# Fitting a minibinder to an archaeal sulfur carrier protein

A lysine projects from a beta strand of the molybdopterin synthase sulfur carrier subunit of Euryarchaeota archaeon, offering a binder both a positive charge and a hydrocarbon stem. Our starting design, a helical minibinder of 91 residues, lies against it. All structures and outcomes here are computed by structure prediction, and no binding has been measured.

Target sequence: MGEDSEYHRAIKVKLLLFGSIAEIFGRKNLEVAVEYGTTVNQLISRFHLSDKILSGIKIAVEGQIIDDLDIQLRDSSEIALMPPFSGG

Starting binder: MKIEKMLKKLEKESKKKKISDIEFIEIQVKMVDIINKLKKKVKKKGKKASKKQKKLIKESDKELIASQGGNKKALKKVVKLLKKLVKLLKQ

The two are predicted to dock like this:
Amino acid sequence: MGEDSEYHRAIKVKLLLFGSIAEIFGRKNLEVAVEYGTTVNQLISRFHLSDKILSGIKIAVEGQIIDDLDIQLRDSSEIALMPPFSGG
Amino acid sequence: MKIEKMLKKLEKESKKKKISDIEFIEIQVKMVDIINKLKKKVKKKGKKASKKQKKLIKESDKELIASQGGNKKALKKVVKLLKKLVKLLKQ
């Protein structure tokens, strides 16, 4: 009737995968369908990455490195997963 | 016609005995694209859009979300819902 519900709306987000992370996935880019309001943490947890990889990873949303993984994703968000700096 | 070909291909892919995690994700993304195209067609009908057409859109989104985590049953149901919607839009 007059209710606006976005809770069951599917959106697309884009993972940008660098270095060893790209090797694990076998690609540099991956689009993923998620529910509106999915957080960065919820998205990443779906891939069951090892604790060793997760402890060293840097994450950026829309080009800005984040520490708060509870940030909610919007349609067409770009999320970069970067391994830690290596000397070379 | 193009959407029907896409749905036939997605139906075949969703029925495979072994679907990799990446393939599953790719199928879901193609389904979002189709849902968005069908949403536009329903919106163009305005007040002439049937309650069933609108309901099938909402159910398709819900089932696509439910398919997350490798739920093949939900994935296959999205195809069935989208095929019903395409048939209704042709009438």

Binder helix 2 crosses the target's strands, forming salt bridges from Asp33 to that lysine, target Lys12, and from Glu26 to target Arg27. Helix 3 covers target His8, Arg9 and Ala10. Every edit is to the binder, and each mutant is built on the running best and compared with it.

## Helix 2 and the strand surface

The first mutant combines I22V and V29F in helix 2. Ile22 rests on target Leu30, and Val29 sits against target Lys12, Glu31 and Val32. It ranks far worse. No reliable complex emerges, so there are no new contacts to read, but a phenyl ring may crowd the strands while the shorter valine loses reach.

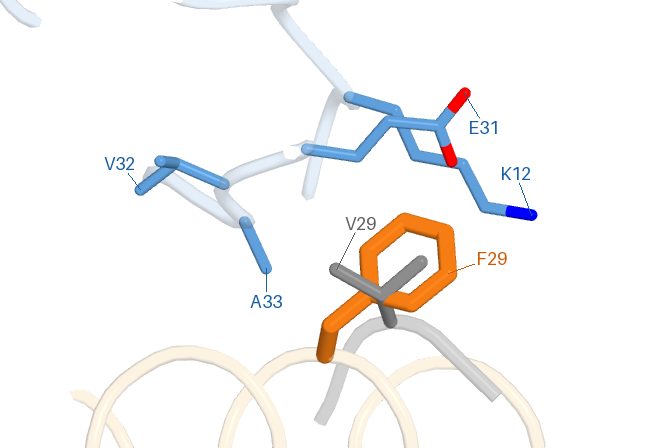
V29F beside target Lys12, Glu31, Val32 and Ala33, with the old side chain gray, the new one orange and target residues blue. Only one of the repeated predictions is pictured each time, with dashes for its possible hydrogen bonds; the text follows the consensus of the predictions, so the two can differ.

Q28M and K62S alter the margins: Gln28 of helix 2 grazes target Ala33 and Arg46, and Lys62 of helix 3 grazes target His8. The calculation strongly disfavors the pair. The binder's placement becomes uncertain, which such light contacts do not explain.

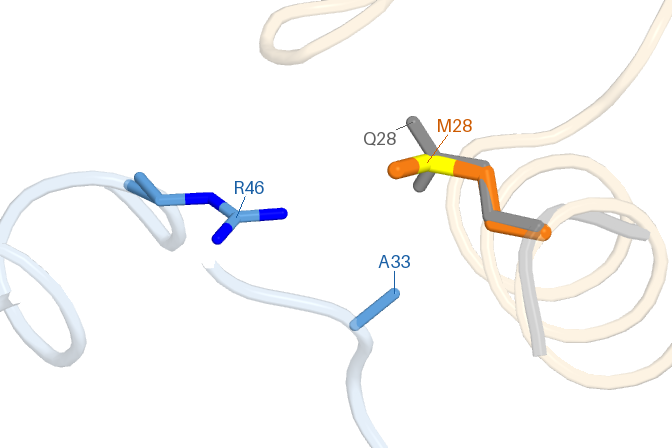
Q28M, overlaid on the earlier pose, near target Ala33 and Arg46.

I22F and V29H put rings where Ile22 meets target Leu30 and Val29 meets target Lys12, Glu31 and Val32. This mutant ranks much worse. It has no dependable pose, perhaps because rigid rings fit poorly where compact aliphatic groups sat.

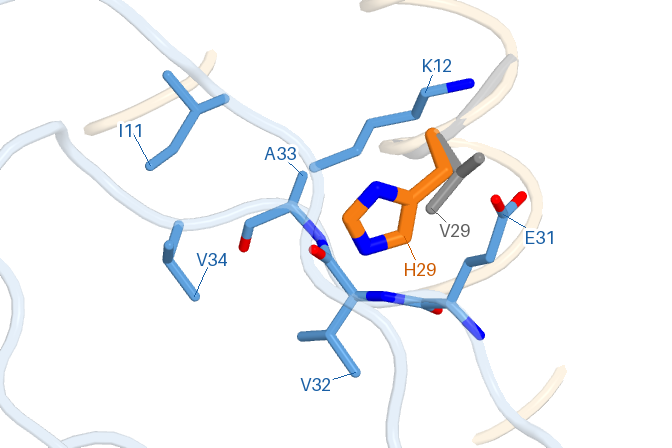
V29H, overlaid on the earlier pose, with target Lys12 and Glu31 to Val34.

Next come I22V, Q28E, V29W and I65E. Ile22 and Val29 cover the strands around target Leu30 to Val32, Gln28 brushes target Ala33 and Arg46, and Ile65 of helix 3 touches target His8 to Ala10 and Glu35. The set is heavily disfavored, with no trustworthy placement. Tryptophan's bulk and a new acid near target Glu35 are both plausible causes.

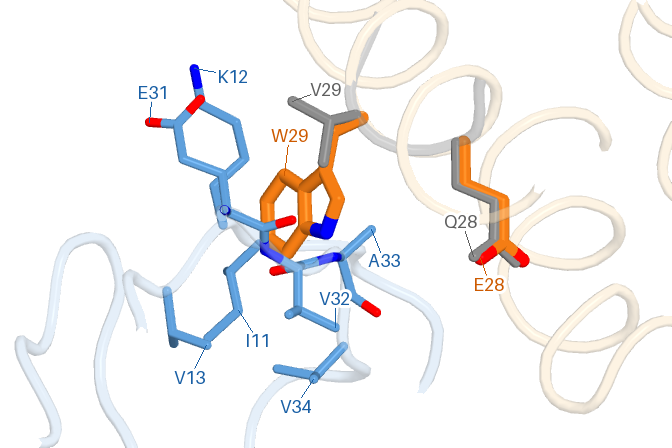
V29W and Q28E, overlaid on the earlier pose, with target Ile11 to Val13 and Glu31 to Val34.

V29I and D61E each add one carbon, at Val29 beside target Lys12, Glu31 and Val32, and at Asp61 of helix 3 beside target Arg9. The ranking falls sharply, and the complex is no longer well defined. Even conservative edits may upset a close fit, though either one could be responsible.

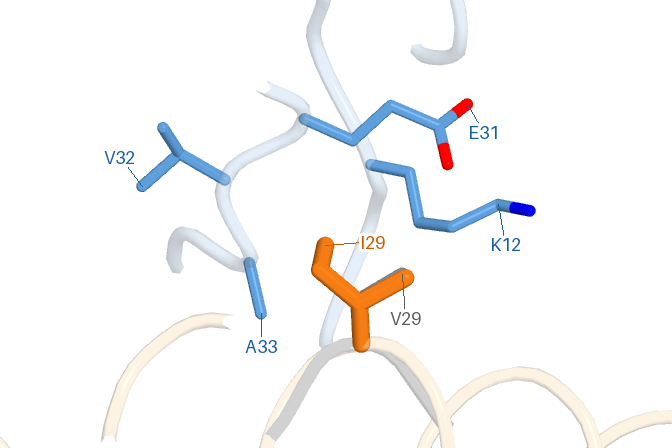
V29I, overlaid on the earlier pose, beside target Lys12, Glu31, Val32 and Ala33.

## Around target Arg27 and Leu30

The next mutant carries E11I, I22K, E26N and D61E. Glu11 in helix 1 has no lasting target contact, while Ile22 touches target Leu30, Glu26 pairs with target Arg27, and Asp61 meets target Arg9. It ranks far worse and yields no firm pose. Removing an acid and adding a lysine near Arg27 probably makes this region less welcoming.

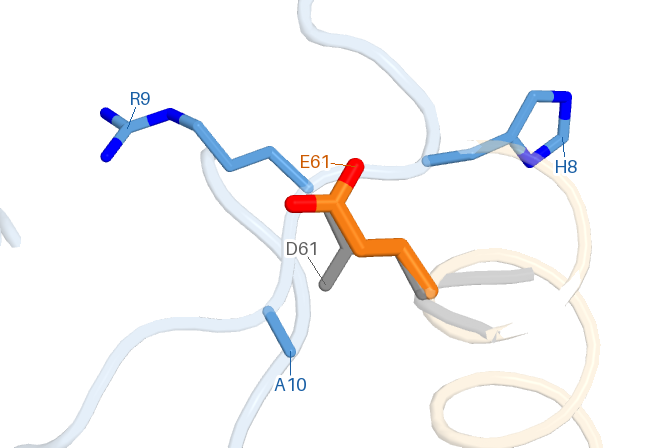
D61E, overlaid on the earlier pose, near target His8, Arg9 and Ala10.

D21M and I22L change neighbors in helix 2, where Asp21 makes no regular target contact and Ile22 lies on target Leu30. The calculation favors this mutant, and it becomes the running best. Met21 reaches target Phe47, while Leu22 touches target Arg27 as well as Leu30. The pair likely covers more nonpolar surface, though the credit cannot be divided.

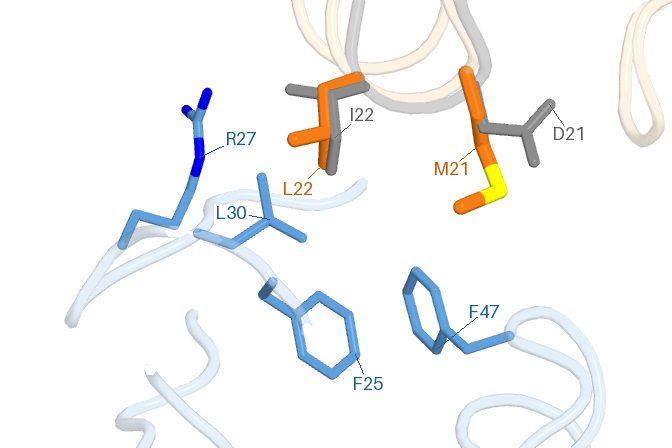
I22L and D21M with target Phe25, Arg27, Leu30 and Phe47.

On that background come I25L, E26D, V32P and Q68L. Ile25 contacts target Leu30, Val32 and Phe47, and Glu26 bridges to target Arg27. Binder Val32 leans on target Lys12, and Gln68 of helix 3 on target Arg46. The result ranks much worse, without a credible pose. Proline is the leading suspect, since it removes a backbone hydrogen bond within helix 2.

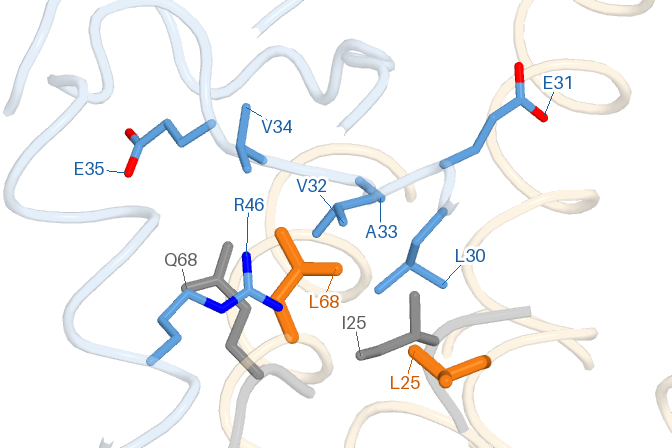
Q68L and I25L, overlaid on the earlier pose, with target Leu30 to Glu35 and Arg46.

## Helix 3 and the loop at target Arg9

L22H, V32E, L64F and I65A span both contact helices. Leu22 touches target Arg27 and Leu30, binder Val32 touches target Lys12, Leu64 skims target Ala10, and Ile65 meets target His8, Arg9 and Glu35. The calculation strongly disfavors the combination and cannot settle on a complex. Nonpolar contact is probably lost in several places at once.

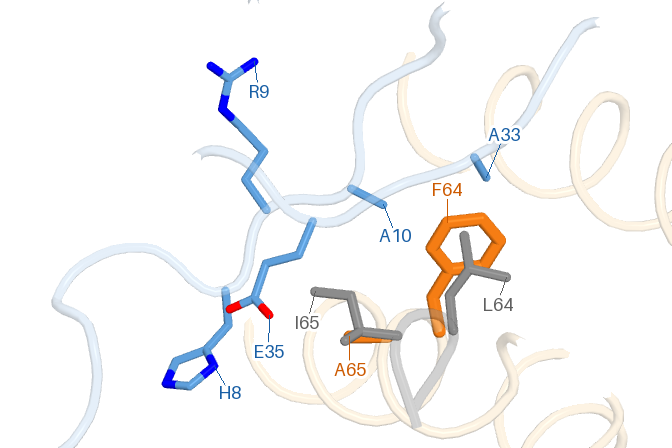
I65A and L64F, overlaid on the earlier pose, with target His8 to Ala10, Ala33 and Glu35.

Another mutant brings together E26Y, V29N, D61H and I65Q. Glu26 pairs with target Arg27, Val29 contacts target Lys12, Glu31 and Val32, and Ile65 contacts target His8, Arg9 and Glu35. Asp61 lies against target Arg9 and hydrogen bonds to the backbone of target Ala10. This one ranks far worse, and its placement is unreliable. Losing a salt bridge while turning two hydrophobic side chains into amides may account for that.

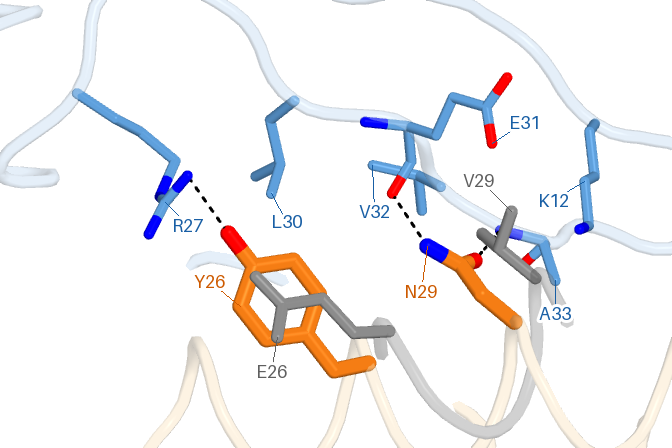
V29N and E26Y with target Lys12, Arg27 and Leu30 to Ala33.

D61H and K62L replace Asp61, at target Arg9 and Ala10, and Lys62, at the fringe of target His8. Together they are heavily disfavored, with no clear docking position. Both mutants that remove Lys62 have now fared badly, but each has a second edit, and the lysine's faint contact offers no explanation.

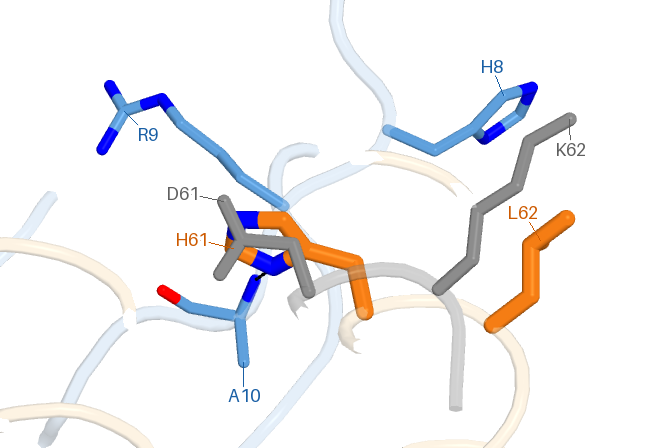
D61H and K62L near target His8, Arg9 and Ala10.

V29A and I65L keep both positions aliphatic. Val29 touches target Lys12, Glu31 and Val32, and Ile65 touches target His8, Arg9 and Glu35. The mutant ranks about level, so the running best stays. Ala29 keeps Lys12 and Glu31 but loses target Val32, and Leu65 trades Arg9 for target Ala10. Elsewhere, binder Val32 gains target Ala33 and Asp61 gains target Tyr7, while Asp33 comes close to the like-charged target Glu31. Gains and losses may cancel.

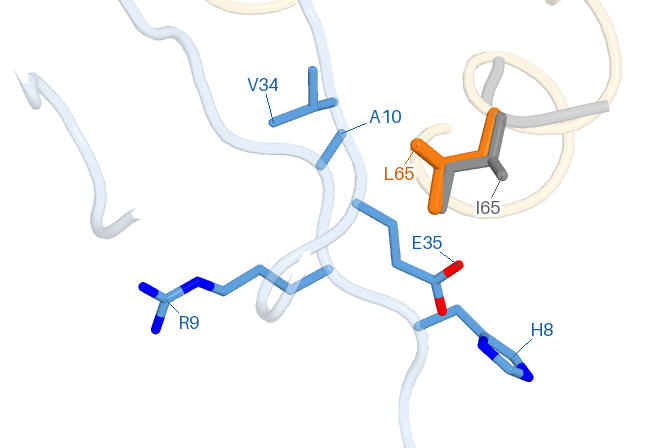
I65L with target His8, Arg9, Ala10, Val34 and Glu35.

D61H is now paired with Q68L. Asp61 contacts target Arg9 and the Ala10 backbone, and Gln68 rests against target Arg46. This mutant ranks better and takes over as the running best. His61 preserves both interactions, and Leu68 settles onto target Ala33 and Val34, a nonpolar patch that plausibly suits leucine better than an amide. Both edits appeared earlier in disfavored mutants, a reminder that a combination's result cannot be assigned to each member.

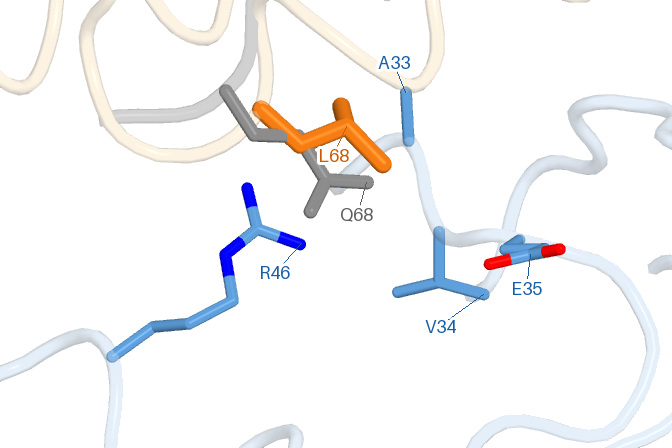
Q68L with target Ala33, Val34, Glu35 and Arg46.

## Along helix 2, beside target Ala33 and Lys12

Q28F and K43M replace Gln28, which lightly contacts target Ala33 and Arg46, and Lys43, which has no persistent target partner. The calculation disfavors them by a wide margin. No dependable complex forms, possibly because there is little room for a ring at position 28.

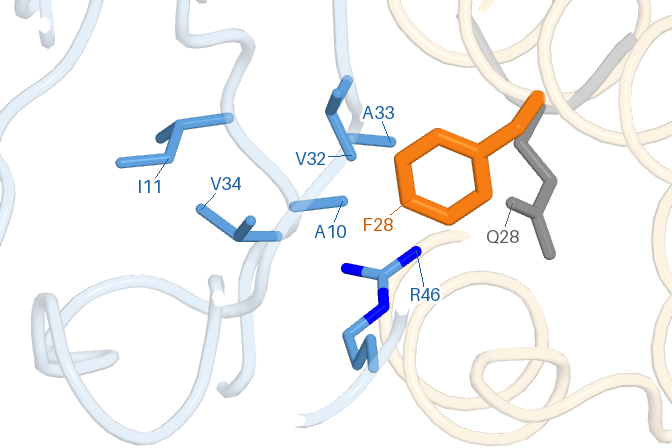
Q28F, overlaid on the earlier pose, with target Ala10, Ile11, Val32 to Val34 and Arg46.

E26K and Q28R follow. In the running best, Glu26 only brushes target Arg27, and Gln28 brushes target Ala33 and Arg46. The mutant ranks far worse, with an uncertain pose. Each new positive charge would sit near a target arginine, so repulsion is a reasonable inference.

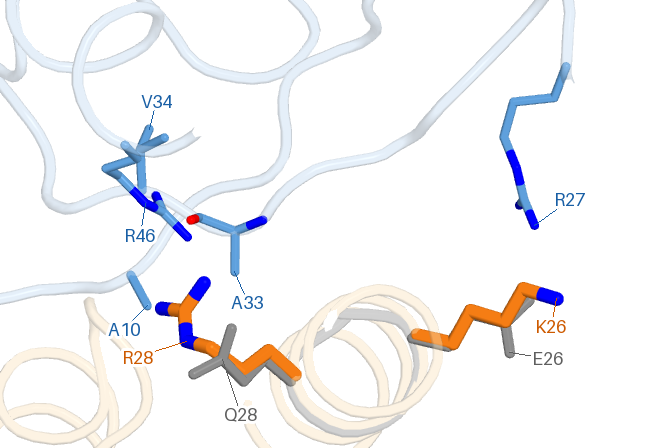
Q28R and E26K, overlaid on the earlier pose, with target Ala10, Arg27, Ala33, Val34 and Arg46.

V29Y and H61V change Val29, against target Lys12, Glu31 and Val32, and His61, against target Arg9 and the Ala10 backbone. They are strongly disfavored. Tyr29 keeps Lys12 and hydrogen bonds to Glu31 but loses target Val32, while Val61 keeps Arg9 without the backbone bond. Binder Asp33, Leu64 and Ile65 lose contact with target Lys12, Ala10 and His8, respectively. Binder Met21, Lys39 and Lys58 pick up target Phe25, Tyr7 and Glu6. The binder appears to shift, exchanging central contacts for peripheral ones.

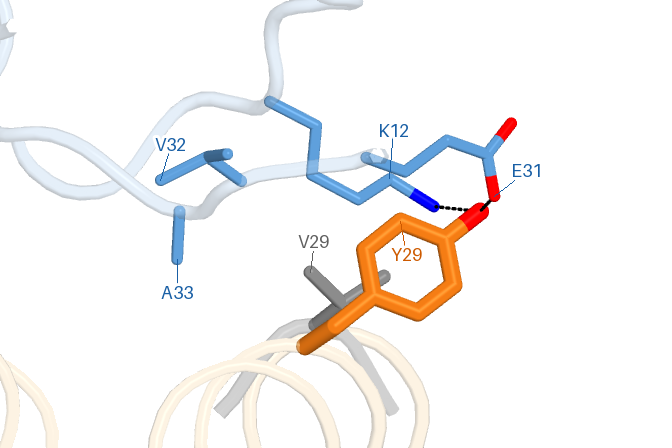
V29Y beside target Lys12, Glu31, Val32 and Ala33.

## The flanks near target Leu30 and Arg9

L22I and K43R are conservative swaps at Leu22, which lies on target Leu30, and Lys43, which makes no steady contact. The ranking is essentially unchanged, and the running best is kept. Ile22 only grazes target Phe25, Arg27 and Leu30, and Arg43 finds no partner. Either leucine or isoleucine seems acceptable here.

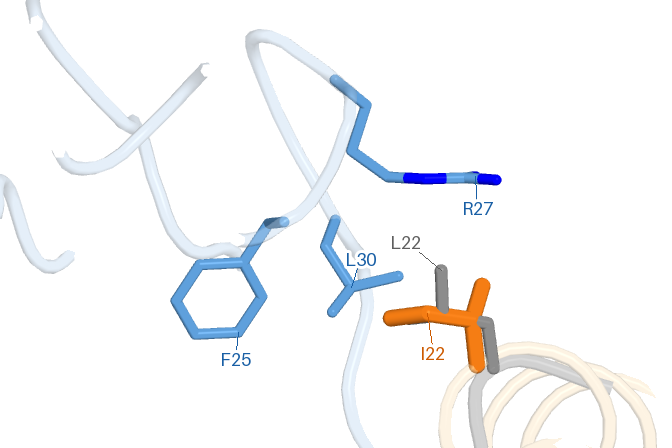
L22I with target Phe25, Arg27 and Leu30.

L22E and E26A remove Leu22 from target Leu30 and Glu26 from its light contact with target Arg27. The mutant ranks much worse and lacks a reliable placement. A carboxylate is probably a poor neighbor for Leu30, and alanine cannot pair with the arginine.

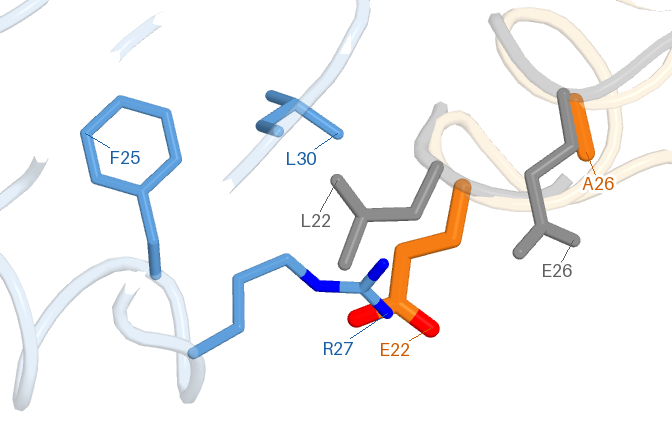
L22E and E26A, overlaid on the earlier pose, with target Phe25, Arg27 and Leu30.

K39E, K40A, L64V and A74P come as a group. Leu64 touches target Ala10, whereas Lys39 and Lys40 in helix 2 and Ala74 in helix 4 have no lasting target contacts. The calculation favors this mutant, making it the running best. Glu39 forms a salt bridge with target Arg9, Val64 keeps Ala10, and Ala40 and Pro74 have no steady partners. The new charge pair is the most visible explanation, although no mutant isolates it.

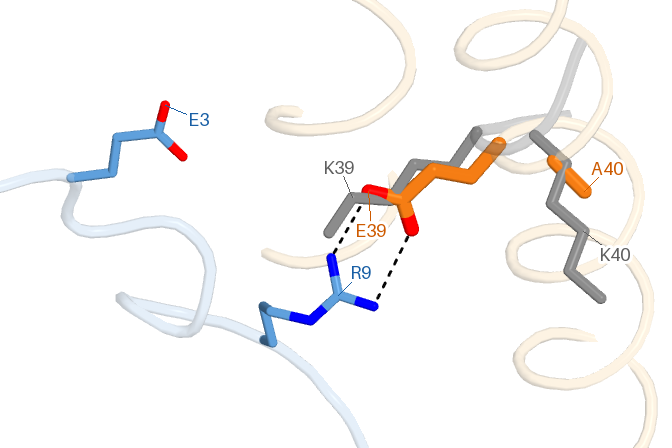
K39E and K40A with target Glu3 and Arg9.

## The assembled interface

That mutant is the best overall, carrying D21M, I22L, K39E, K40A, D61H, L64V, Q68L and A74P. It ranks far better than the start, and its interface is predicted with confidence.

Final binder: MKIEKMLKKLEKESKKKKISMLEFIEIQVKMVDIINKLEAKVKKKGKKASKKQKKLIKESHKEVIASLGGNKKPLKKVVKLLKKLVKLLKQ

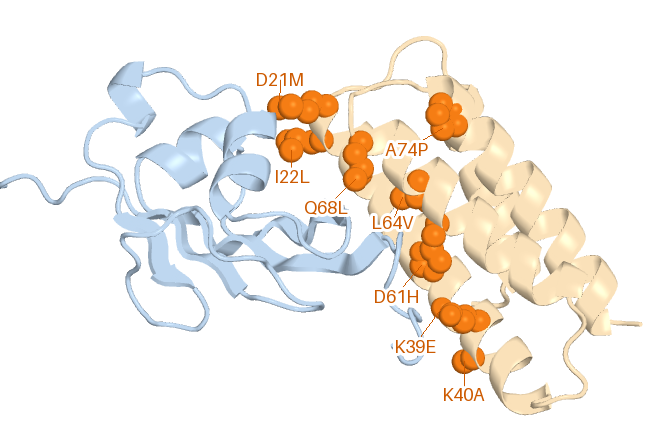
The whole final complex, with the target pale blue, the binder pale orange and side chains that differ from the start as orange spheres.

## What this target wants from a binder

The predictions favor an aliphatic stripe along helix 2. Leu22 covers target Phe25 and Leu30, Ile25 covers target Leu30, Val32 and Phe47, Val29 meets target Lys12, Glu31 and Val32, and binder Val32 lies on target Ala10 to Lys12. Position 22 accepts leucine or isoleucine. Position 29 seems to need a small nonpolar group, since only alanine, alongside I65L, matches valine.

They also favor acids facing the target's positive charges: Glu26 at Arg27, Asp33 at Lys12 and Glu39 at Arg9. On helix 3, position 61 suits a side chain that can hydrogen bond to the target's Ala10 backbone, as histidine does. Aliphatic groups complete the surface, with Val64 on target Ala10, Ile65 on target His8 to Ala10 and Glu35, and Leu68 on target Ala33, Val34 and Arg46.

The calculation disfavors mutants with rings at 29, charged or polar groups at 22, positive charges facing the target's arginines, or proline at 32. Every mutant that replaces Glu26, Gln28 or Lys62 also ranks far worse. Because edits always come in combinations, these are patterns in the predictions, and the effect of any single edit remains uncertain.